How does a small protein grip a surface where oily side chains, exposed backbone and charged groups lie side by side? Covering the oily parts releases water, but polar groups buried along with them need new partners. This site on bacterial FabZ, a 3-hydroxyacyl-[acyl-carrier-protein] dehydratase, poses that problem across strands, loops and helical surface.

Target sequence: MDISEIMAMLPHRYPFLMIDRVLELTPGQRVVALKNVTINEPHFTGHFPGQPVMPGVLVVEAIAQACGVMAMSAHPSFKERPLFLLGLDGIRFRQPIRPGDQLRITVVKASERRGIWFFEADVTVDGKTVVEGKVMATVIVDKPGSTP

Starting minibinder, 94 residues: SDYSEEEIDRMLEILEGQIKIYRKGEKYLKSKSESDKKELKDMASDFRKLAKKNKSLKKYYLLAAKLLDLGIENGNEEYFLEAASAAFFIEYHQ

In silico complex, binder last:
Amino acid sequence: MDISEIMAMLPHRYPFLMIDRVLELTPGQRVVALKNVTINEPHFTGHFPGQPVMPGVLVVEAIAQACGVMAMSAHPSFKERPLFLLGLDGIRFRQPIRPGDQLRITVVKASERRGIWFFEADVTVDGKTVVEGKVMATVIVDKPGSTP
Amino acid sequence: SDYSEEEIDRMLEILEGQIKIYRKGEKYLKSKSESDKKELKDMASDFRKLAKKNKSLKKYYLLAAKLLDLGIENGNEEYFLEAASAAFFIEYHQ
């Protein structure tokens, strides 16, 4: 799955679209996505002078986008709908992520309950885990507060 | 892994807060009214006030406020979606 296919699925655009390519996809079950971390990304302005490190919140955002691709590929009605994070559990940042790193983001659906998707995530750089944990998210198909 | 009904209820409460931010942004983008713009600016101002009062959450409050301003300036719903994400991190760390 190339960037054009990702953009047809996710609502995210520059500078918030994080995933560059989908390497593996089993709809609704498993995804492997790729994020190239470069020096020219806007979040490196001021984080940190002389030591550019990708903010953990943006790593979680990249994981959420991979979750979105997996879910939306199984449910076409979810495409271009907002995906919201509901929880993180056991998220560990094992190593800093810097320009030049290529993130391999693996996400597996563990379960689904009351419209909430429960994911297990692992992010590697050069085959070594840099981030791992559980992510809970949902896609909003109907707008809250809309009258029937 | 299994979560309790109480943990699920908490997740849904956090979702409601995020939806509220995103919907106010979406409403402004459709209306372009000064009253909807003021609601977003007031929310950004409130986040900045909270940033001054809470050192541990300061970065998330400032991020949310900045993203609201950028959504107004750029006319782009994606910034309001990201503001909702910043609000998730505020609630998650409380």
């Amino acid at each position: 799955m190339d960037i054009s296919e990702i953009m047809a699925m996710l609502p995210h655009r520059y500078p918030f679209l994080m995933i560059d390519r989908v390497l593996e996809l089993t709809p609704g079950q498993r995804v492997v996505a790729l994020k190239n971390v470069t020096i020219n990304e806007p979040h490196f302005t001021g984080h940190f002078p002389g030591q550019p490190v990708m903010p953990g919140v943006l790593v979680v955002e990249a994981i959420a986008q991979a979750c979105g691709v997996m879910a939306m590929s199984a449910h076409p009605s979810f495409k271009e709908r907002p995906l919201f994070l509901l929880g993180l559990d056991g998220i560990r940042f094992r190593q800093p992520i810097r320009p030049g790193d290529q993130l391999r983001i693996t996400v597996v659906k563990a379960s689904e309950r009351r419209g909430i998707w429960f994911f297990e995530a692992d992010v590697t750089v050069d085959g070594k885990t840099v981030v791992e944990g559980k992510v809970m998210a949902t896609v909003i198909v109907d707008k809250p507060g809309s009258t029937p | 892994s299994d979560y309790s009904e109480e943990e699920i209820d908490r997740m849904l409460e956090i979702l409601e807060g995020q939806i509220k931010i995103y919907r106010k942004g979406e409403k402004y983008l459709k209306s372009k009214s000064e009253s909807d713009k003021k609601e977003l600016k007031d929310m950004a101002s409130d986040f900045r006030k909270l940033a001054k009062k809470n050192k541990s959450l300061k970065k998330y409050y400032l991020l949310a406020a900045k993203l609201l301003d950028l959504g107004i300036e750029n006319g782009n719903e994606e910034y309001f979606l990201e503001a909702a994400s910043a609000a998730f991190f505020i609630e998650y760390h409380q």

Every structure and binding effect here is computed rather than measured. Each candidate is built on the best design so far and compared with it, and only edits from an improved candidate carry forward.

Are p.Ser4Asp, p.Asp9Trp, p.Ile14Asn and p.Glu78Trp together predicted to strengthen or weaken binding?

Result: Predicted to weaken it greatly. Originally, binder Asp9 forms a salt bridge with target Arg114, and binder Glu78 hydrogen-bonds to the backbone of target Arg13. Tryptophan may suit neither role, but the edited binder cannot be placed reliably, so the cause stays open.

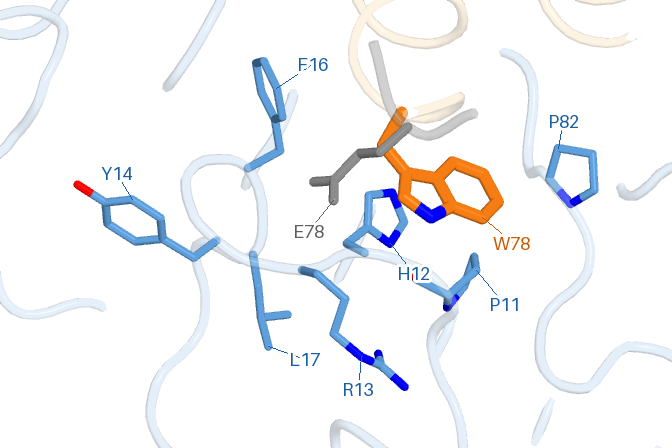
The p.Glu78Trp edit, old side chain gray and new orange, with target His12, Arg13 and Phe16 in blue. Only one of the repeated predictions is pictured each time, with dashes for its possible hydrogen bonds; the description keeps to bonds found in a majority of the models.

Does predicted binding survive p.Leu12Phe, p.Leu15Ile, p.Glu26Asp and p.Phe88Leu intact?

Result: No, it weakens sharply. Binder residue 15 loses target Thr138 and Ile140, and binder residue 88 loses target Leu88. Both stay hydrophobic, suggesting that shape and reach matter, though neither edit is isolated.

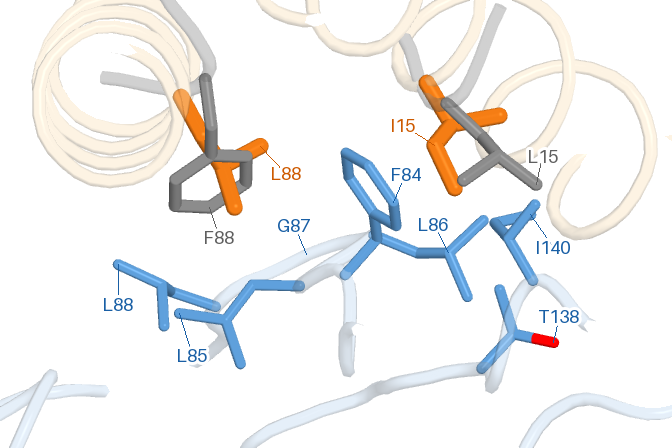
Edits p.Leu15Ile and p.Phe88Leu with target Phe84 through Leu88, Thr138 and Ile140.

True or false: with p.Glu5Trp, p.Tyr60Met, p.Glu78Asn and p.Phe89Tyr, is predicted binding poorer?

Result: True, far poorer. Binder Glu5 gives up the charge that pairs with target Arg113 and Arg114. That may contribute, but there is no trustworthy model of the new complex to examine.

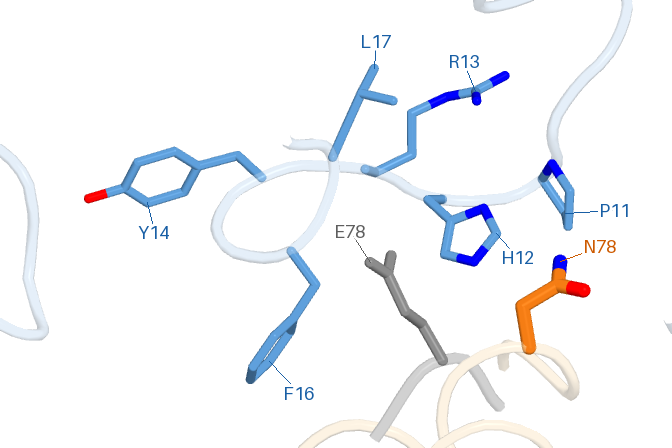
The p.Glu78Asn edit with target His12, Arg13 and Phe16.

With p.Glu78Ser and p.Ser85Thr, is the binder expected to hold on as well as before?

Result: Yes, and even better, so both edits carry forward. Binder Ser78 keeps the hydrogen bond to the target's Arg13 backbone and the contact with its Phe16, but no longer rests against its His12 and Arg13. Binder Tyr79 and Leu81 gain target Pro15 and Pro11, respectively. A smaller residue may let the helix settle against this loop. Binder Thr85, like the serine it replaces, only grazes the target, but could share the credit.

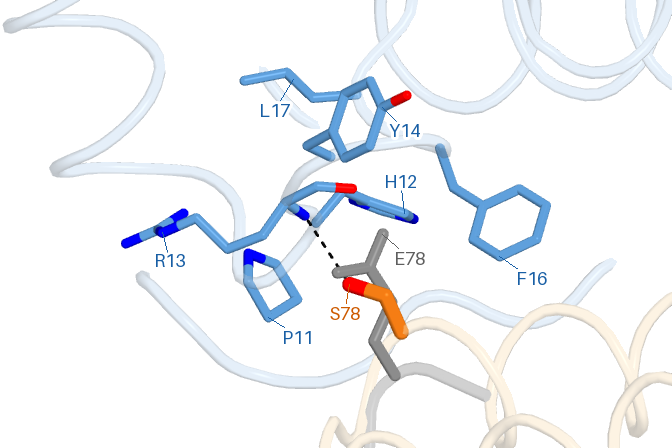
The p.Glu78Ser edit with target Pro11, His12, Arg13 and Phe16.

Do p.Tyr3Lys, p.Met11Val, p.Tyr22Phe and p.Phe88Ile enhance predicted affinity?

Result: No, it is greatly diminished. Binder Lys3 turns a hydrogen bond with target Asp89 into a salt bridge, and binder Val11 falls short of target Ile116. Binder Phe22 and Ile88 keep their predecessors' partners, while binder Leu81 leaves target Pro11 and Pro82. These shifts do not clearly explain so large a drop.

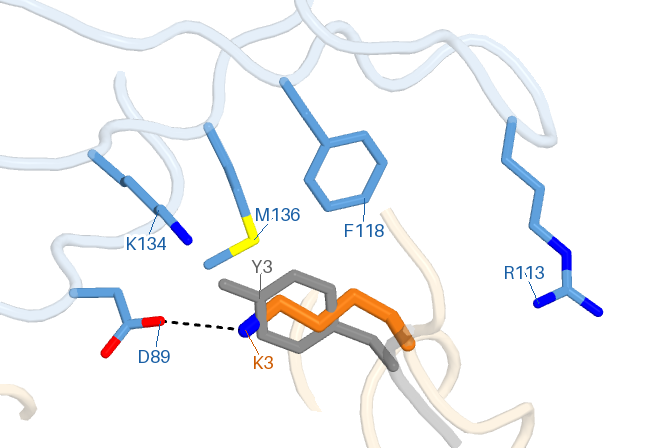
The p.Tyr3Lys edit with target Asp89, Arg113, Phe118 and Met136.

Are p.Gln18Pro, p.Phe88Ala, p.Phe89Val and p.Tyr92Ser predicted to strengthen or weaken binding?

Result: Predicted to weaken it severely. The hydrogen bonds from binder Gln18 and Tyr92 to the backbone of target Leu85 and Leu88 disappear, along with most of the packing on that strand. Proline may also distort the binder's first helix.

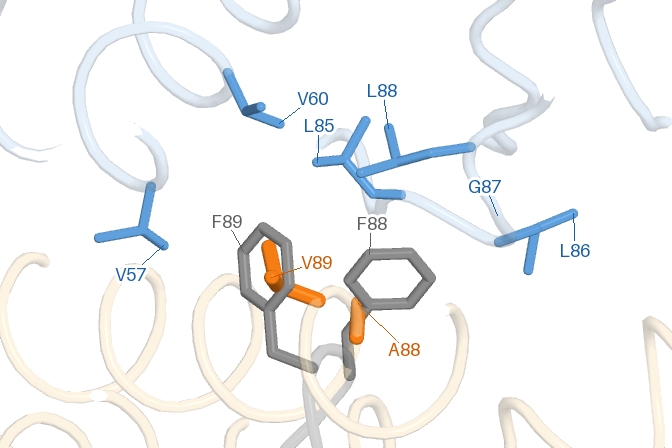
Edits p.Phe88Ala and p.Phe89Val with target Val57, Val60 and Leu85 through Leu88.

Does modelled binding survive p.Leu12Phe, p.Ser78Asn, p.Glu82Ala and p.Phe89Leu intact?

Result: No, it falls steeply. Binder Asn78 bonds to the backbone of target Pro11 instead of Arg13, and binder Ala82 loses target Glu61. Binder Leu89 keeps target Val57 but misses Val60 and Leu88. Thinner packing along the binder's fourth helix is a plausible cause.

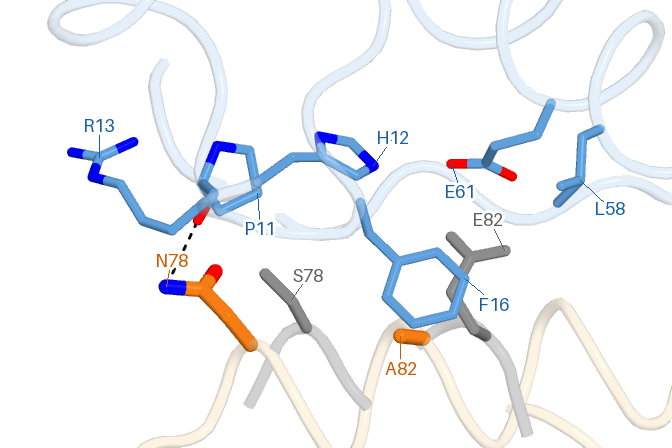
Edits p.Ser78Asn and p.Glu82Ala with target Pro11, Arg13, Phe16 and Glu61.

True or false: with p.Ile14Met, p.Ile19Val, p.Tyr22Gln and p.Arg23Asn, is predicted binding poorer?

Result: False; it is about the same, and the edits are not kept. Binder Met14 settles onto target Leu86 as binder Met11 leaves it. Binder Val19 loses target Ile140, while binder Gln22 still covers target Pro82 and Phe84. Gains and losses may cancel.

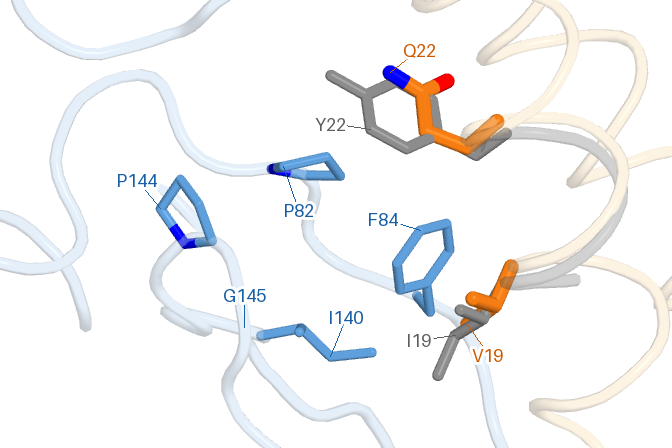
Edits p.Tyr22Gln and p.Ile19Val with target Pro82, Phe84 and Ile140.

With p.Gln18Asn and p.Glu82Phe, is the binder expected to hold on as well as before?

Result: Yes, about as well, so the best design so far stands. Binder Phe82 removes a negative charge beside target Glu61 and reaches target Val57 and Leu58. Binder Asn18, a carbon shorter than glutamine, loses the hydrogen bond to the target's Leu85 backbone. One change may offset the other.

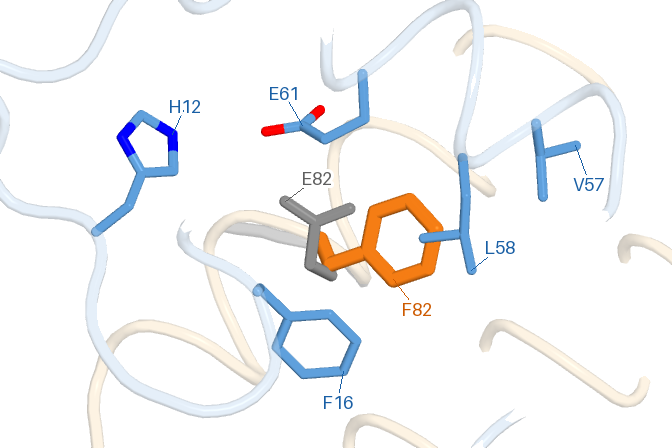
The p.Glu82Phe edit with target Phe16, Val57, Leu58 and Glu61.

Do p.Ile19Asp and p.Leu81Arg enhance computed affinity?

Result: No, it is diminished. Binder Asp19 only skims target Phe84 and Ile140, which isoleucine covers, and binder Arg81 trades target Phe84 for His12. Charged groups probably make poor partners for this oily patch.

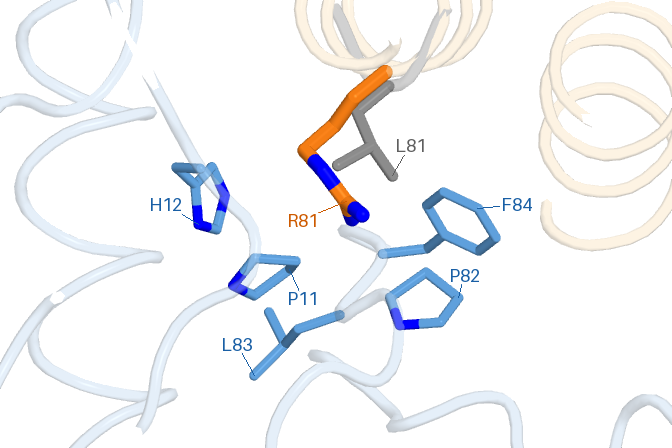
The p.Leu81Arg edit with target Pro11, His12, Pro82 and Phe84.

Is p.Met11Tyr predicted to strengthen or weaken binding?

Result: Predicted to weaken it. Binder Tyr11 keeps target Leu86, Ile116 and Met136 and adds Gly87, so lost contacts are not the explanation. Perhaps a rigid ring with a hydroxyl fits less comfortably than flexible methionine.

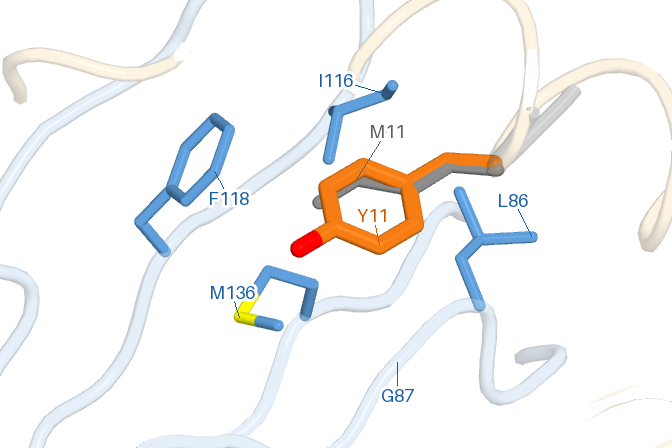
The p.Met11Tyr edit with target Leu86, Gly87, Ile116 and Met136.

Does predicted binding survive p.Glu82Phe on its own?

Result: Yes, and it improves, so the edit carries forward. Binder Phe82 keeps target Phe16 and Glu61 and adds Val57 and Leu58, while binder Thr85 gains a hydrogen bond to target Glu61. Exchanging charge repulsion for hydrophobic packing probably helps. The earlier alanine also removes the charge, but adds no packing and comes with other edits. This gain also suggests that p.Gln18Asn masks the benefit when the two are combined.

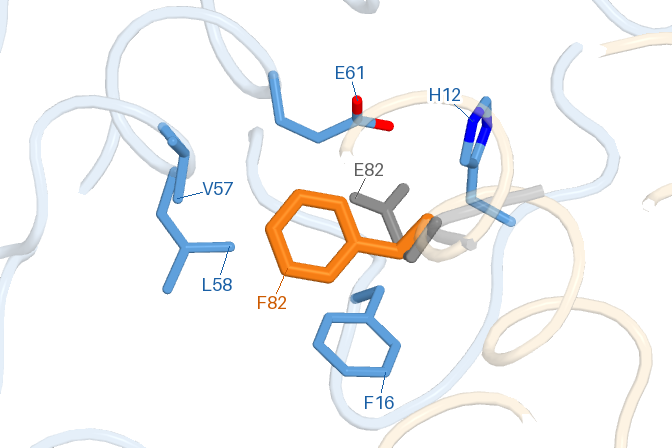
The p.Glu82Phe edit among target His12, Phe16, Val57, Leu58 and Glu61.

True or false: with p.Phe88Ala, is predicted binding poorer?

Result: True, far poorer. Binder Phe88 lies along target Leu85, Leu86, Gly87 and Leu88, whereas alanine merely brushes the first. Because glycine has no side chain, the strand probably offers a hollow that a broad ring fills well.

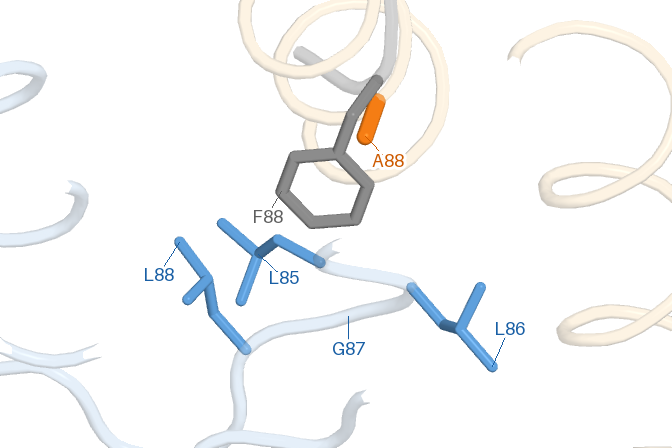
The p.Phe88Ala edit with target Leu85 through Leu88.

With p.Ile14Val and p.Gln18Asp, is the binder expected to hold on as well as before?

Result: No, much less well. Binder Val14 loses an already faint contact. Binder Asp18 gives up packing against target Phe84 and the backbone bond to target Leu85, and binder Tyr92 loses its bond to target Leu88. Aspartate is shorter than glutamine, charged and unable to donate a side-chain hydrogen bond, which may all count against it here.

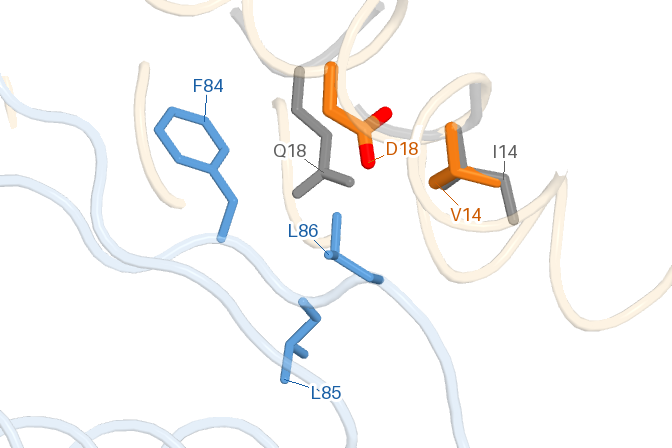
Edits p.Gln18Asp and p.Ile14Val with target Phe84, Leu85 and Leu86.

Do p.Ile8Phe, p.Ile19Met, p.Arg23Phe and p.Lys27Asp enhance predicted affinity?

Result: Yes, it is enhanced, and all four carry forward. Binder Met19 extends to target Pro144, binder Phe23 covers target Ile140, Lys143 and Pro144, and binder Asp27 forms a salt bridge with that lysine. This wider footprint seems to outweigh losses elsewhere: binder Phe8 misses target Arg113 and Phe118, and binder Tyr3, Glu5 and Asp9 lose polar links to target Asp89, Arg113 and Arg114, respectively. No single edit can be credited.

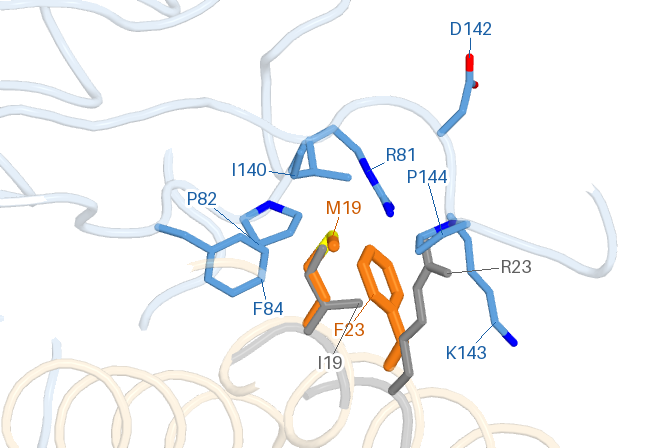
Edits p.Arg23Phe and p.Ile19Met with target Phe84, Ile140, Lys143 and Pro144.

Are p.Ala84Pro and p.Ala86Thr predicted to strengthen or weaken binding?

Result: Predicted to weaken it. Binder residue 84 still meets target Phe84, and binder residue 86 still has no lasting partner, so their contacts explain little. Proline lacks the backbone hydrogen that a helix relies on and may strain the fourth helix.

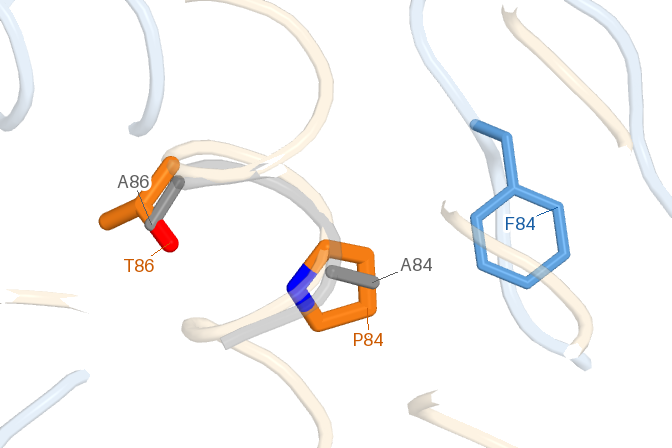
Edits p.Ala84Pro and p.Ala86Thr with target Phe84.

Does computed binding survive p.Glu5Gln, p.Phe23Leu, p.Leu63Gln and p.Tyr79Ile intact?

Result: No, it weakens greatly. Binder Leu23 fails to hold the patch that phenylalanine covers, and binder Asp27 parts from target Lys143. Binder Gln5 loses target Arg114, and binder Ile79 loses target Pro15. These scattered losses probably add up.

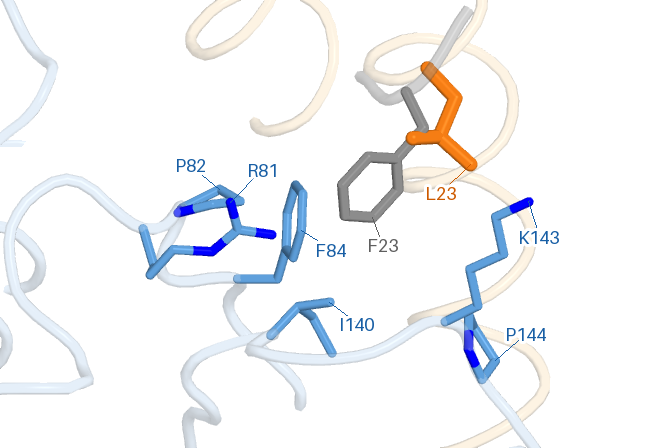
The p.Phe23Leu edit with target Ile140, Lys143 and Pro144.

The best design overall combines p.Ile8Phe, p.Ile19Met, p.Arg23Phe, p.Lys27Asp, p.Glu78Ser, p.Glu82Phe and p.Ser85Thr. Its interface is modelled with confidence, and it is predicted to bind far better than the start.

Final sequence: SDYSEEEFDRMLEILEGQMKIYFKGEDYLKSKSESDKKELKDMASDFRKLAKKNKSLKKYYLLAAKLLDLGIENGNESYFLFAATAAFFIEYHQ

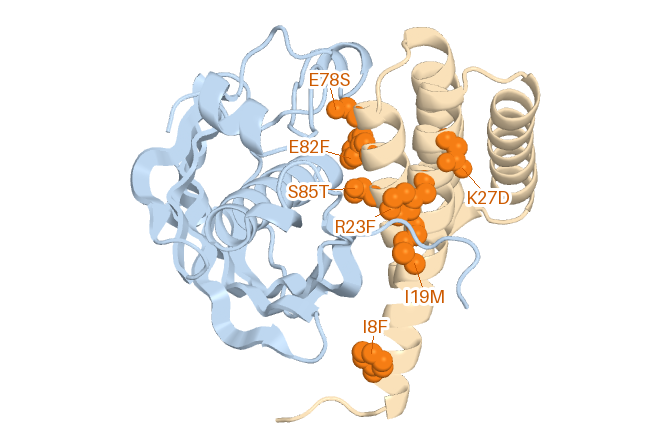
The final complex, target pale blue and binder pale orange, with side chains that differ from the start as orange spheres.

The predictions favor a fitted hydrophobic face with well-placed hydrogen bonds. Single edits give the clearest evidence: binder Phe88 along the target's Leu85 to Leu88 strand, binder Phe82 instead of an acid beside target Glu61, and methionine over tyrosine at binder position 11.

Combined edits suggest the rest. On the binder, Gln18, Tyr92 and a small Ser78 supply hydrogen bonds to the target's backbone, while Leu15, Tyr79, Leu81 and Phe89 supply nonpolar cover. Binder Met19, Phe23 and Asp27 together extend the interface to the loop around target Lys143. The predictions disfavor shrinking the fourth helix's aromatic residues, shortening binder Gln18, placing charges against target Phe84 and putting proline inside the contact helices.